Mutating a nanobody against a Metallibacterium DUF4177 protein

The target is a DUF4177 domain-containing protein from Metallibacterium, and the sequence used may cover just one domain. Its binding site combines a helical face, a neighbouring strand and the loop that follows that strand. The binder is a 118-residue nanobody.

Target sequence: MRAGHFFHIENANMTADDIRFEYQVIQLKPAFIGGVTDDALQAALNAAGREGWELVQILYAQNPDLGMRLVCKRAR

Starting nanobody: QVKLEESGGGLVQAGGSLRLSCAASGSISSIYFMGWFRQAPGKEREFVADIFWSKGSTYYADSVKGRFTIYRDNYKNTVYLQMNSLKPEDTAVYYCNALDLEGAEQYWGQGTQVTVSS

Backbone model:
């Protein structure tokens, strides 16, 4: 039963058609082949999180010089 | 080498205002965000506010919402923090913080003291 009158159940009635997402890709390009440090990655993730972005996936380029792409989403 | 230079700190009475600035110089080229953290004596460093370069969106810690405003000058890679209605609890060293996507590197300023007297 997903009726909305059980105080806080109203969120359970949402469908995919009721939710829209916007997406952002953040590319971190390290200066050296050693890759992106945990410190820089965490700073990027925490900043994105403050603006409401949720990490969906990290994409790594086969060429490590191109670093990584953080694919993020948030509800509209 | 990138350097962040803060200015604008000082001593102010409760209820007063200050404006901090932070200028990025050197080889910074693709700013993701710039912003401010603060640290009071004996406490952990805490987030204050930031601004994202691509869209200009801003975010604030709950403790400063409605009192502080962050804004930027794109031409100078400079961010400002207007601090109004200051309280003794705002007393801290304020640090500028930035992340450059090119080189994937985080930067911190040396800090500027803000002291709010009752």
């Amino acid at each position: 039963m997903r009726a909305g009158h059980f105080f806080h159940i109203e969120n359970a009635n949402m469908t995919a058609d009721d939710i829209r997402f916007e997406y952002q890709v953040i590319q971190l390009k390290p200066a050296f082949i050693g890759g992106v440090t945990d410190d820089a990655l965490q700073a990027a993730l925490n900043a994105a999180g403050r603006e409401g972005w949720e990490l969906v996936q990290i994409l790594y380029a086969q060429n490590p010089d191109l670093g990584m792409r953080l694919v993020c989403k948030r509800a509209r | 080498q990138v350097k962040l230079e803060e200015s604008g700190g000082g001593l102010v009475q409760a209820g007063g205002s200050l404006r901090l600035s932070c200028a990025a110089s050197g080889s910074i080229s693709s700013i993701y965000f710039m912003g401010w953290f603060r640290q009071a004596p004996g406490k952990e460093r805490e987030f204050v506010a930031d601004i994202f370069w691509s869209k200009g969106s801003t975010y604030y810690a709950d403790s400063v919402k409605g009192r502080f405003t962050i804004y930027r000058d794109n031409y100078k890679n400079t961010v400002y923090l207007q601090m109004n209605s200051l309280k003794p609890e705002d007393t801290a060293v304020y640090y500028c913080n930035a992340l450059d996507l090119e080189g994937a590197e985080q930067y911190w300023g040396q800090g500027t003291q803000v002291t709010v007297s009752s």

Residues are numbered sequentially along each chain, not by an antibody scheme. The target's helix shows the small side chains of Ala40, Ala43, Ala44 and Ala47, flanked by charged Asp39, Arg50 and Glu51, while the strand and loop offer Ile26, Leu28 and Lys29.

Nothing here is measured in a laboratory: every structure and outcome is a computed prediction. Each round mutates the incumbent, the best nanobody so far, and is judged against it.

Round 1. The nanobody's CDR3 takes valine in place of Leu99, which rests on the target's Ala40, Ala43 and Ala44, and methionine in place of Glu102, which forms a salt bridge with the target's Lys29. Predicted binding is far weaker, and no reliable complex emerges. Valine has less reach and methionine has no charge, so either could be responsible.

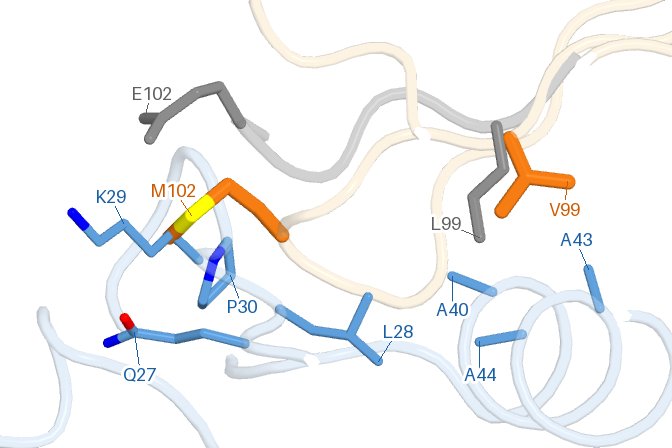
Val99 and Met102, overlaid on the earlier pose near target Lys29, Ala40, Ala43 and Ala44, with old side chains gray, new ones orange and target residues blue. The close-ups each come from a single predicted structure, whose polar contacts are dashed; the discussion ignores those that don't recur across predictions.

Round 2. Alanine goes in place of Leu101, a CDR3 residue whose backbone hydrogen-bonds to that of the target's Lys29. Predicted affinity falls sharply, leaving the binder's placement uncertain. Alanine can make the same backbone bond, so that contact does not explain the loss. The leucine side chain may help hold the loop in shape.

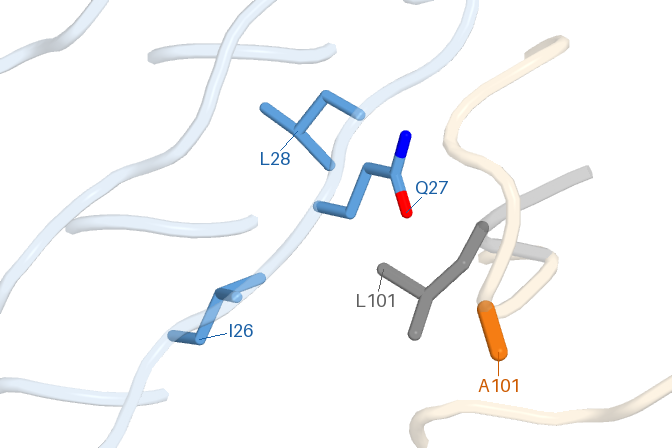
Ala101 near target Ile26, Gln27 and Leu28.

Round 3. Two CDR3 mutations come together: arginine in place of Gly103, another backbone partner of the target's Lys29, and lysine in place of Gln106, which hydrogen-bonds to the target's Asp39 and touches Ala43. The variant is predicted to bind more weakly and has no dependable pose. Lysine might seem suited to Asp39, but arginine brings bulk and positive charge near Lys29; their effects cannot be separated.

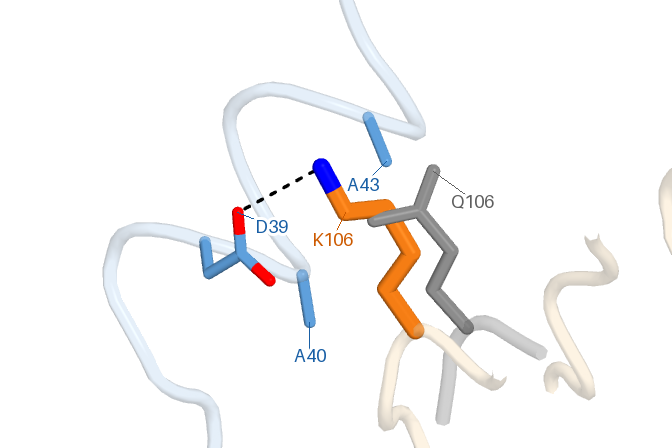
Lys106 near target Asp39, Ala40 and Ala43.

Round 4. This variant has threonine in place of Ser57, a CDR2 residue hydrogen-bonded to the target's Glu51, and tyrosine in place of Leu101, which pairs backbones with the target's Lys29. Predicted binding is greatly reduced, with no trustworthy arrangement of the chains. Threonine keeps a hydroxyl, whereas tyrosine adds a large ring that may not fit, though this round alone cannot assign blame.

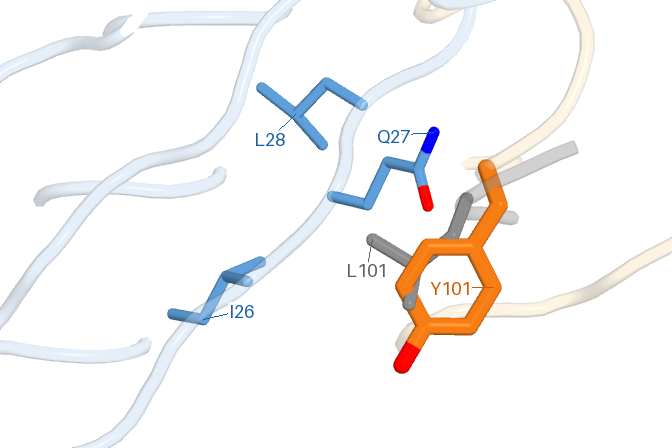
Tyr101 near target Ile26, Gln27 and Leu28.

Round 5. Arginine goes in place of both Phe33 in CDR1, which touches the target's Ala47, and Tyr59 in CDR2, which lies against the target's Arg50. Predicted affinity is much lower, and the model cannot settle on a complex. Two new positive charges near Arg50 may be repelled, and two aromatic surfaces are lost as well.

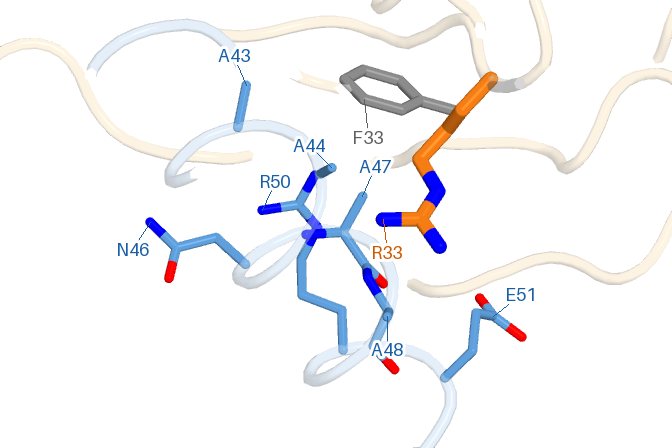
Arg33, overlaid on the earlier pose near target Ala47, Arg50 and Glu51.

Round 6. The mutation is glutamate in place of Ala104, a CDR3 residue that nestles against the target's Leu28 and Val36 and makes a backbone hydrogen bond with Lys29. This nanobody is predicted to bind far more weakly, and its position is unresolved. A larger, charged side chain probably sits badly between hydrophobic neighbours, where it would have to shed water.

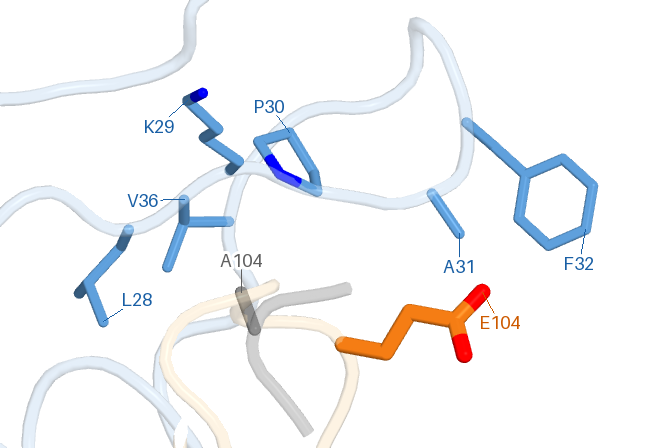
Glu104, overlaid on the earlier pose near target Leu28, Pro30 and Val36.

Round 7. The binder receives lysine in place of Thr58, a CDR2 residue without consistent target contact, and isoleucine in place of Leu99, which covers the target's Ala40, Ala43 and Ala44. Predicted affinity falls steeply, and no credible pose remains. Isoleucine matches leucine in size but branches nearer the backbone, which may spoil the fit; an indirect effect of the lysine is also possible.

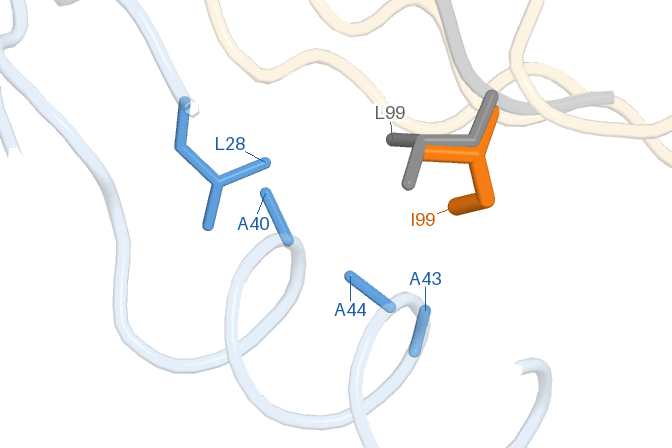
Ile99 near target Leu28, Ala40, Ala43 and Ala44.

Round 8. Asparagine goes in place of Tyr59, the neighbour of the target's Arg50, and aspartate in place of Leu99, over the helix alanines. Predicted binding is much weaker, with no clear binding mode. Alanine methyl groups offer nothing to compensate a buried carboxylate, and asparagine covers less surface than tyrosine, so both mutations are suspect.

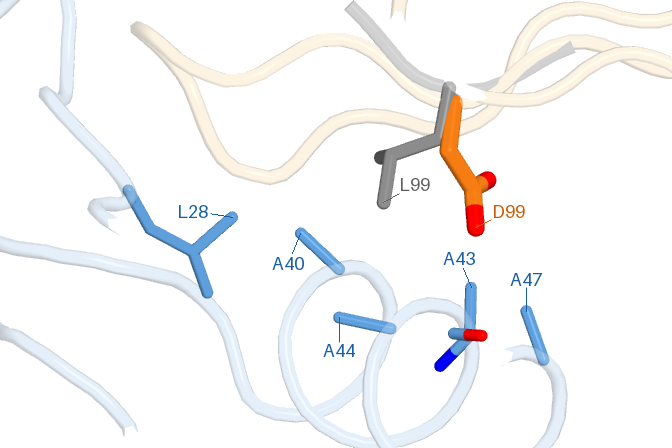
Asp99, overlaid on the earlier pose near target Ala40, Ala43 and Ala44.

Round 9. Threonine in place of Ser57, the hydrogen-bond partner of the target's Glu51, is now tested alone. Predicted binding is improved, and this design becomes the incumbent. Thr57 only grazes Glu51, so the contacts do not explain the gain; its branched side chain may steady CDR2. The result also points to Tyr101 as the problem in round 4.

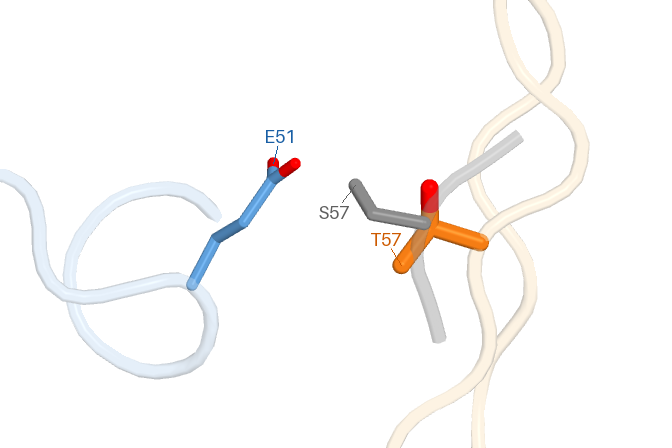
Thr57 beside target Glu51.

Round 10. Phenylalanine goes in place of Tyr32, a CDR1 residue touching the target's Ile26 and Ala47, and arginine in place of Phe52, a CDR2 residue touching the target's Ala47 and Glu51. Predicted affinity is lower. Phe32 keeps its contacts and adds the target's Ala44, while the binder's Phe33 and Leu99 pick up Ala43. Arg52 forms a salt bridge with Glu51 and a hydrogen bond to the target's Gln24, but leaves Ala47. That departure, or the missing tyrosine hydroxyl, may outweigh the additions.

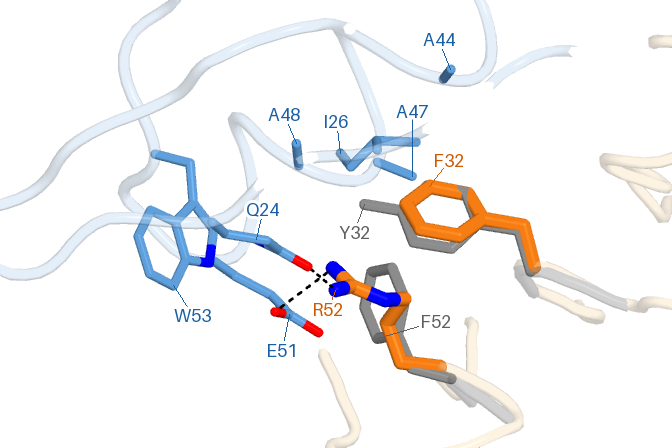
Phe32 and Arg52 near target Gln24, Ile26, Ala47 and Glu51.

Round 11. The mutations are alanine in place of Tyr32, which spans the target's Ile26 and Ala47, and valine in place of Leu99, which in this incumbent rests on Ala44. Predicted binding is far weaker, and the docking becomes unreliable. Both side chains shrink, plausibly leaving gaps over a helix face whose alanines are too small to fill them.

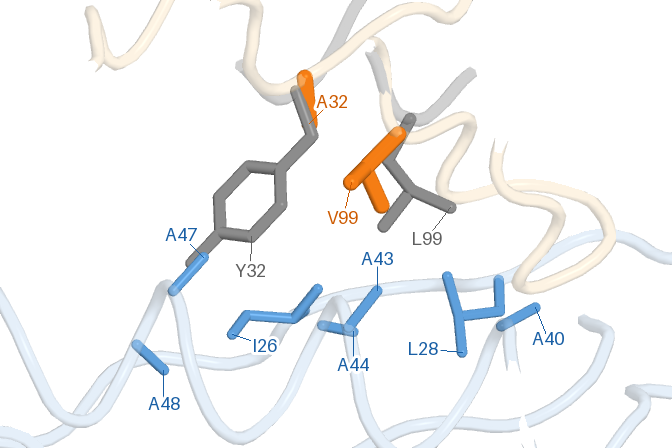
Ala32 and Val99, overlaid on the earlier pose near target Ile26, Ala44 and Ala47.

Round 12. Leucine goes in place of Phe52, which contacts the target's Ala47 and Glu51. Predicted affinity falls. Leu52 keeps Glu51 but loses Ala47, although the binder's Leu99 gains the target's Ala43 and Leu101 gains its Leu28. Like arginine in round 10, leucine gives up Ala47, suggesting that this contact matters.

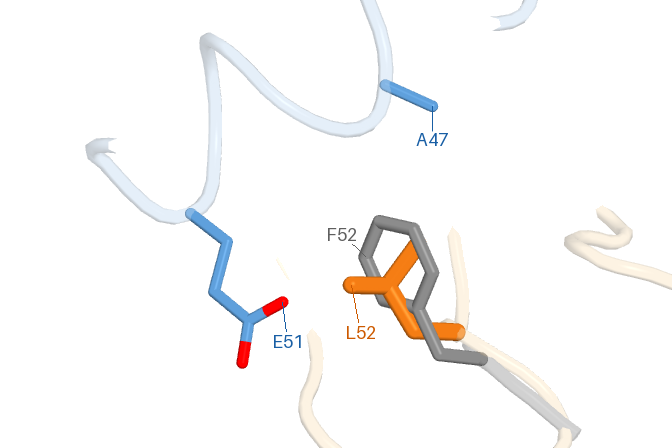
Leu52 near target Ala47 and Glu51.

Round 13. CDR3 takes asparagine in place of Leu101, backbone-bonded to the target's Lys29, and serine in place of Ala104, now touching the target's Leu28, Pro30 and Val36. The variant is predicted to bind much more weakly, without a well-defined complex. Both mutations put polar groups beside a largely nonpolar stretch of the target, a likely but shared cause.

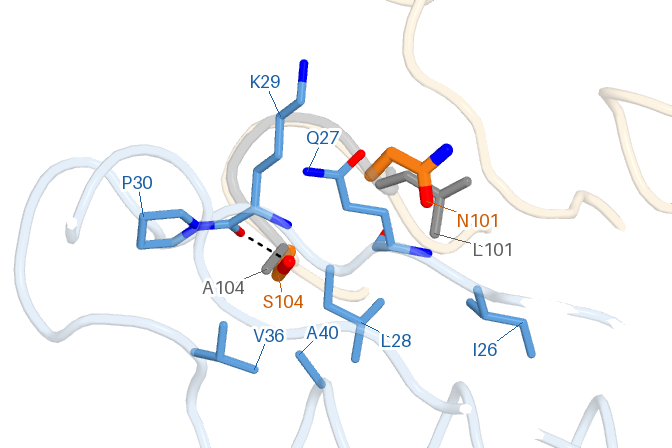
Asn101 and Ser104 near target Leu28, Lys29, Pro30 and Val36.

Round 14. Glutamine goes in place of both Tyr32, on the target's Ile26 and Ala47, and Tyr59, now against its Arg50 and Glu51. Predicted binding is sharply reduced, and no convincing pose is found. Flexible, polar amides are probably poor substitutes for the nonpolar surface of the rings, at one position or both.

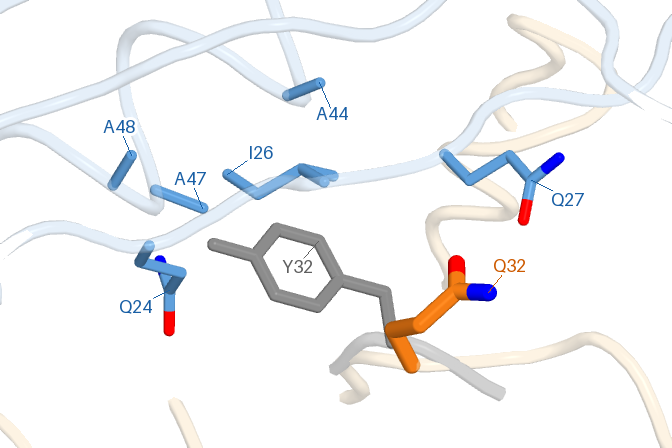
Gln32, overlaid on the earlier pose near target Ile26, Ala44 and Ala47.

Round 15. Valine goes in place of both Leu99, which touches the target's Ala44, and Gly103, which shares a backbone hydrogen bond with its Lys29. Predicted affinity is far lower, and the model cannot place the binder with certainty. Glycine allows backbone angles that valine resists, but Val99 has appeared only in large losses, so the glycine's role stays unproven.

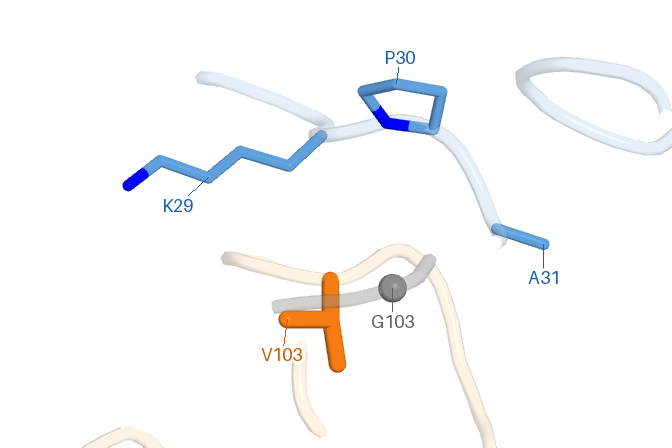
Val103 near target Lys29, Pro30 and Ala31.

Round 16. The single mutation is threonine in place of Glu102, which lies along the target's Lys29 and pairs with its charge. Predicted binding is weaker. Thr102 makes only glancing contact with the lysine and no salt bridge, suggesting that glutamate's length and negative charge are useful here.

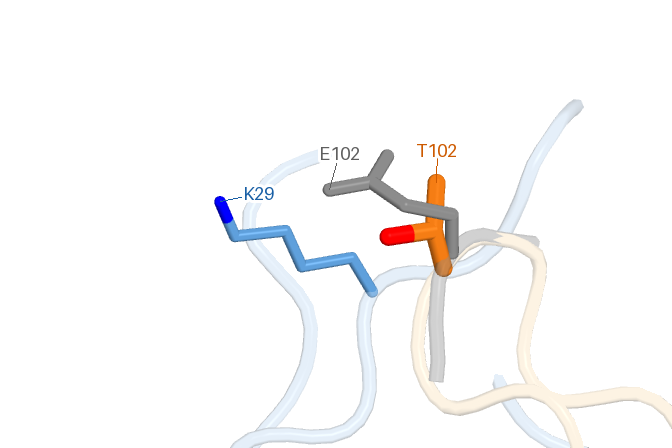
Thr102 beside target Lys29.

Round 17. The binder gets valine in place of Tyr32, which contacts the target's Ile26 and Ala47, and phenylalanine in place of Tyr59, which contacts its Arg50 and Glu51. Predicted affinity falls a long way, and the pose is left in doubt. Valine may be too short to bridge strand and helix, although the loss of the hydroxyl at position 59 could contribute.

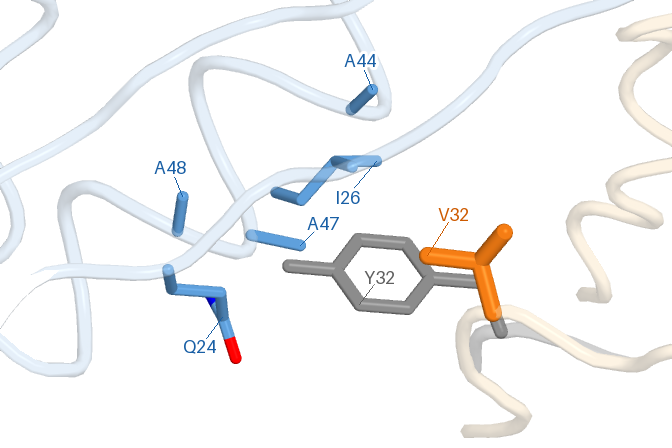
Val32 near target Ile26, Ala44 and Ala47.

Round 18. Tyrosine goes in place of Phe33, on the target's Ala47, and phenylalanine in place of Leu99, on its Ala44. Predicted affinity rises, and both mutations pass into the new incumbent. Tyr33 retains Ala47, while Phe99 spreads over the target's Leu28, Ala40, Ala43 and Ala44. The binder's Tyr32 also gains a hydrogen bond to the backbone of the target's Ala48. A broad ring plausibly covers the flat alanine patch better, but neither mutation is tested alone.

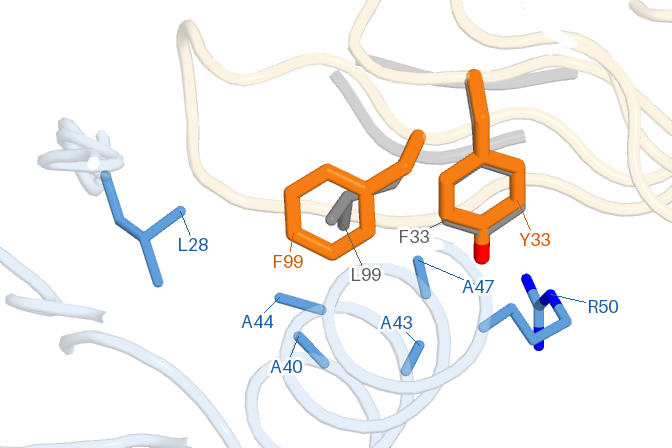
Tyr33 and Phe99 near target Leu28, Ala40, Ala43, Ala44 and Ala47.

Round 19. CDR2 takes lysine in place of Phe52, which touches the target's Ala47 and Glu51, and isoleucine in place of Tyr59, which touches its Arg50 and Glu51. The variant is predicted to bind more tightly and becomes the incumbent. Lys52 lies against Ala47 and hydrogen-bonds to its backbone, while Ile59 keeps both of tyrosine's partners. The binder's Thr57 now rests on Glu51, and its Ala104 loses the target's Leu28. Unlike leucine or arginine, lysine preserves the Ala47 contact, which may help, but the credit belongs to the pair.

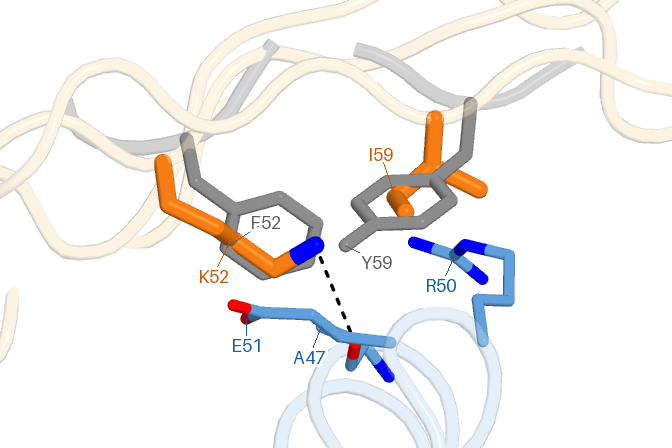
Lys52 and Ile59 near target Ala47, Arg50 and Glu51.

This last incumbent is the best design overall, carrying Tyr33, Lys52, Thr57, Ile59 and Phe99. Its predicted binding is far stronger than that of the starting nanobody, and its interface is modelled with confidence.

Final nanobody: QVKLEESGGGLVQAGGSLRLSCAASGSISSIYYMGWFRQAPGKEREFVADIKWSKGTTIYADSVKGRFTIYRDNYKNTVYLQMNSLKPEDTAVYYCNAFDLEGAEQYWGQGTQVTVSS

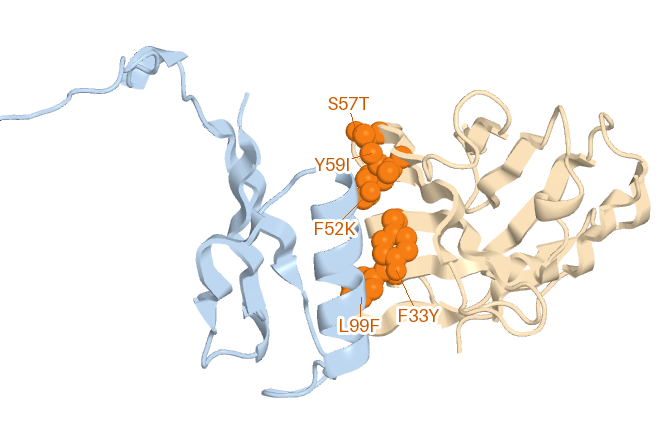
The whole final complex, with the target pale blue, the binder pale orange and the side chains that differ from the start as orange spheres.

Over the target's alanine-rich helix face and the adjoining Ile26 and Leu28, the predictions favor broad aromatic side chains: the binder's Tyr32, Tyr33 and Phe99. Variants with small, beta-branched or charged replacements at these positions, or glutamine at 32, all fare poorly, though always alongside a second mutation.

At the charged end of the helix, the favored binder meets the target's Arg50 with Asp50 for a salt bridge and with Phe47 and Ile59 for nonpolar contact. Threonine is preferred to serine at 57, beside the target's Glu51. Position 52 appears to need a side chain that stays on the target's Ala47, as lysine does while also bonding to its backbone.

Along the target's strand and loop, the predictions favor leaving CDR3 as it is: Leu101 and Gly103 pairing with the backbone of Lys29, an acidic Glu102 meeting its charge, and a small, nonpolar Ala104 against Pro30. They argue against alanine or tyrosine at 101, a neutral residue at 102 and glutamate at 104.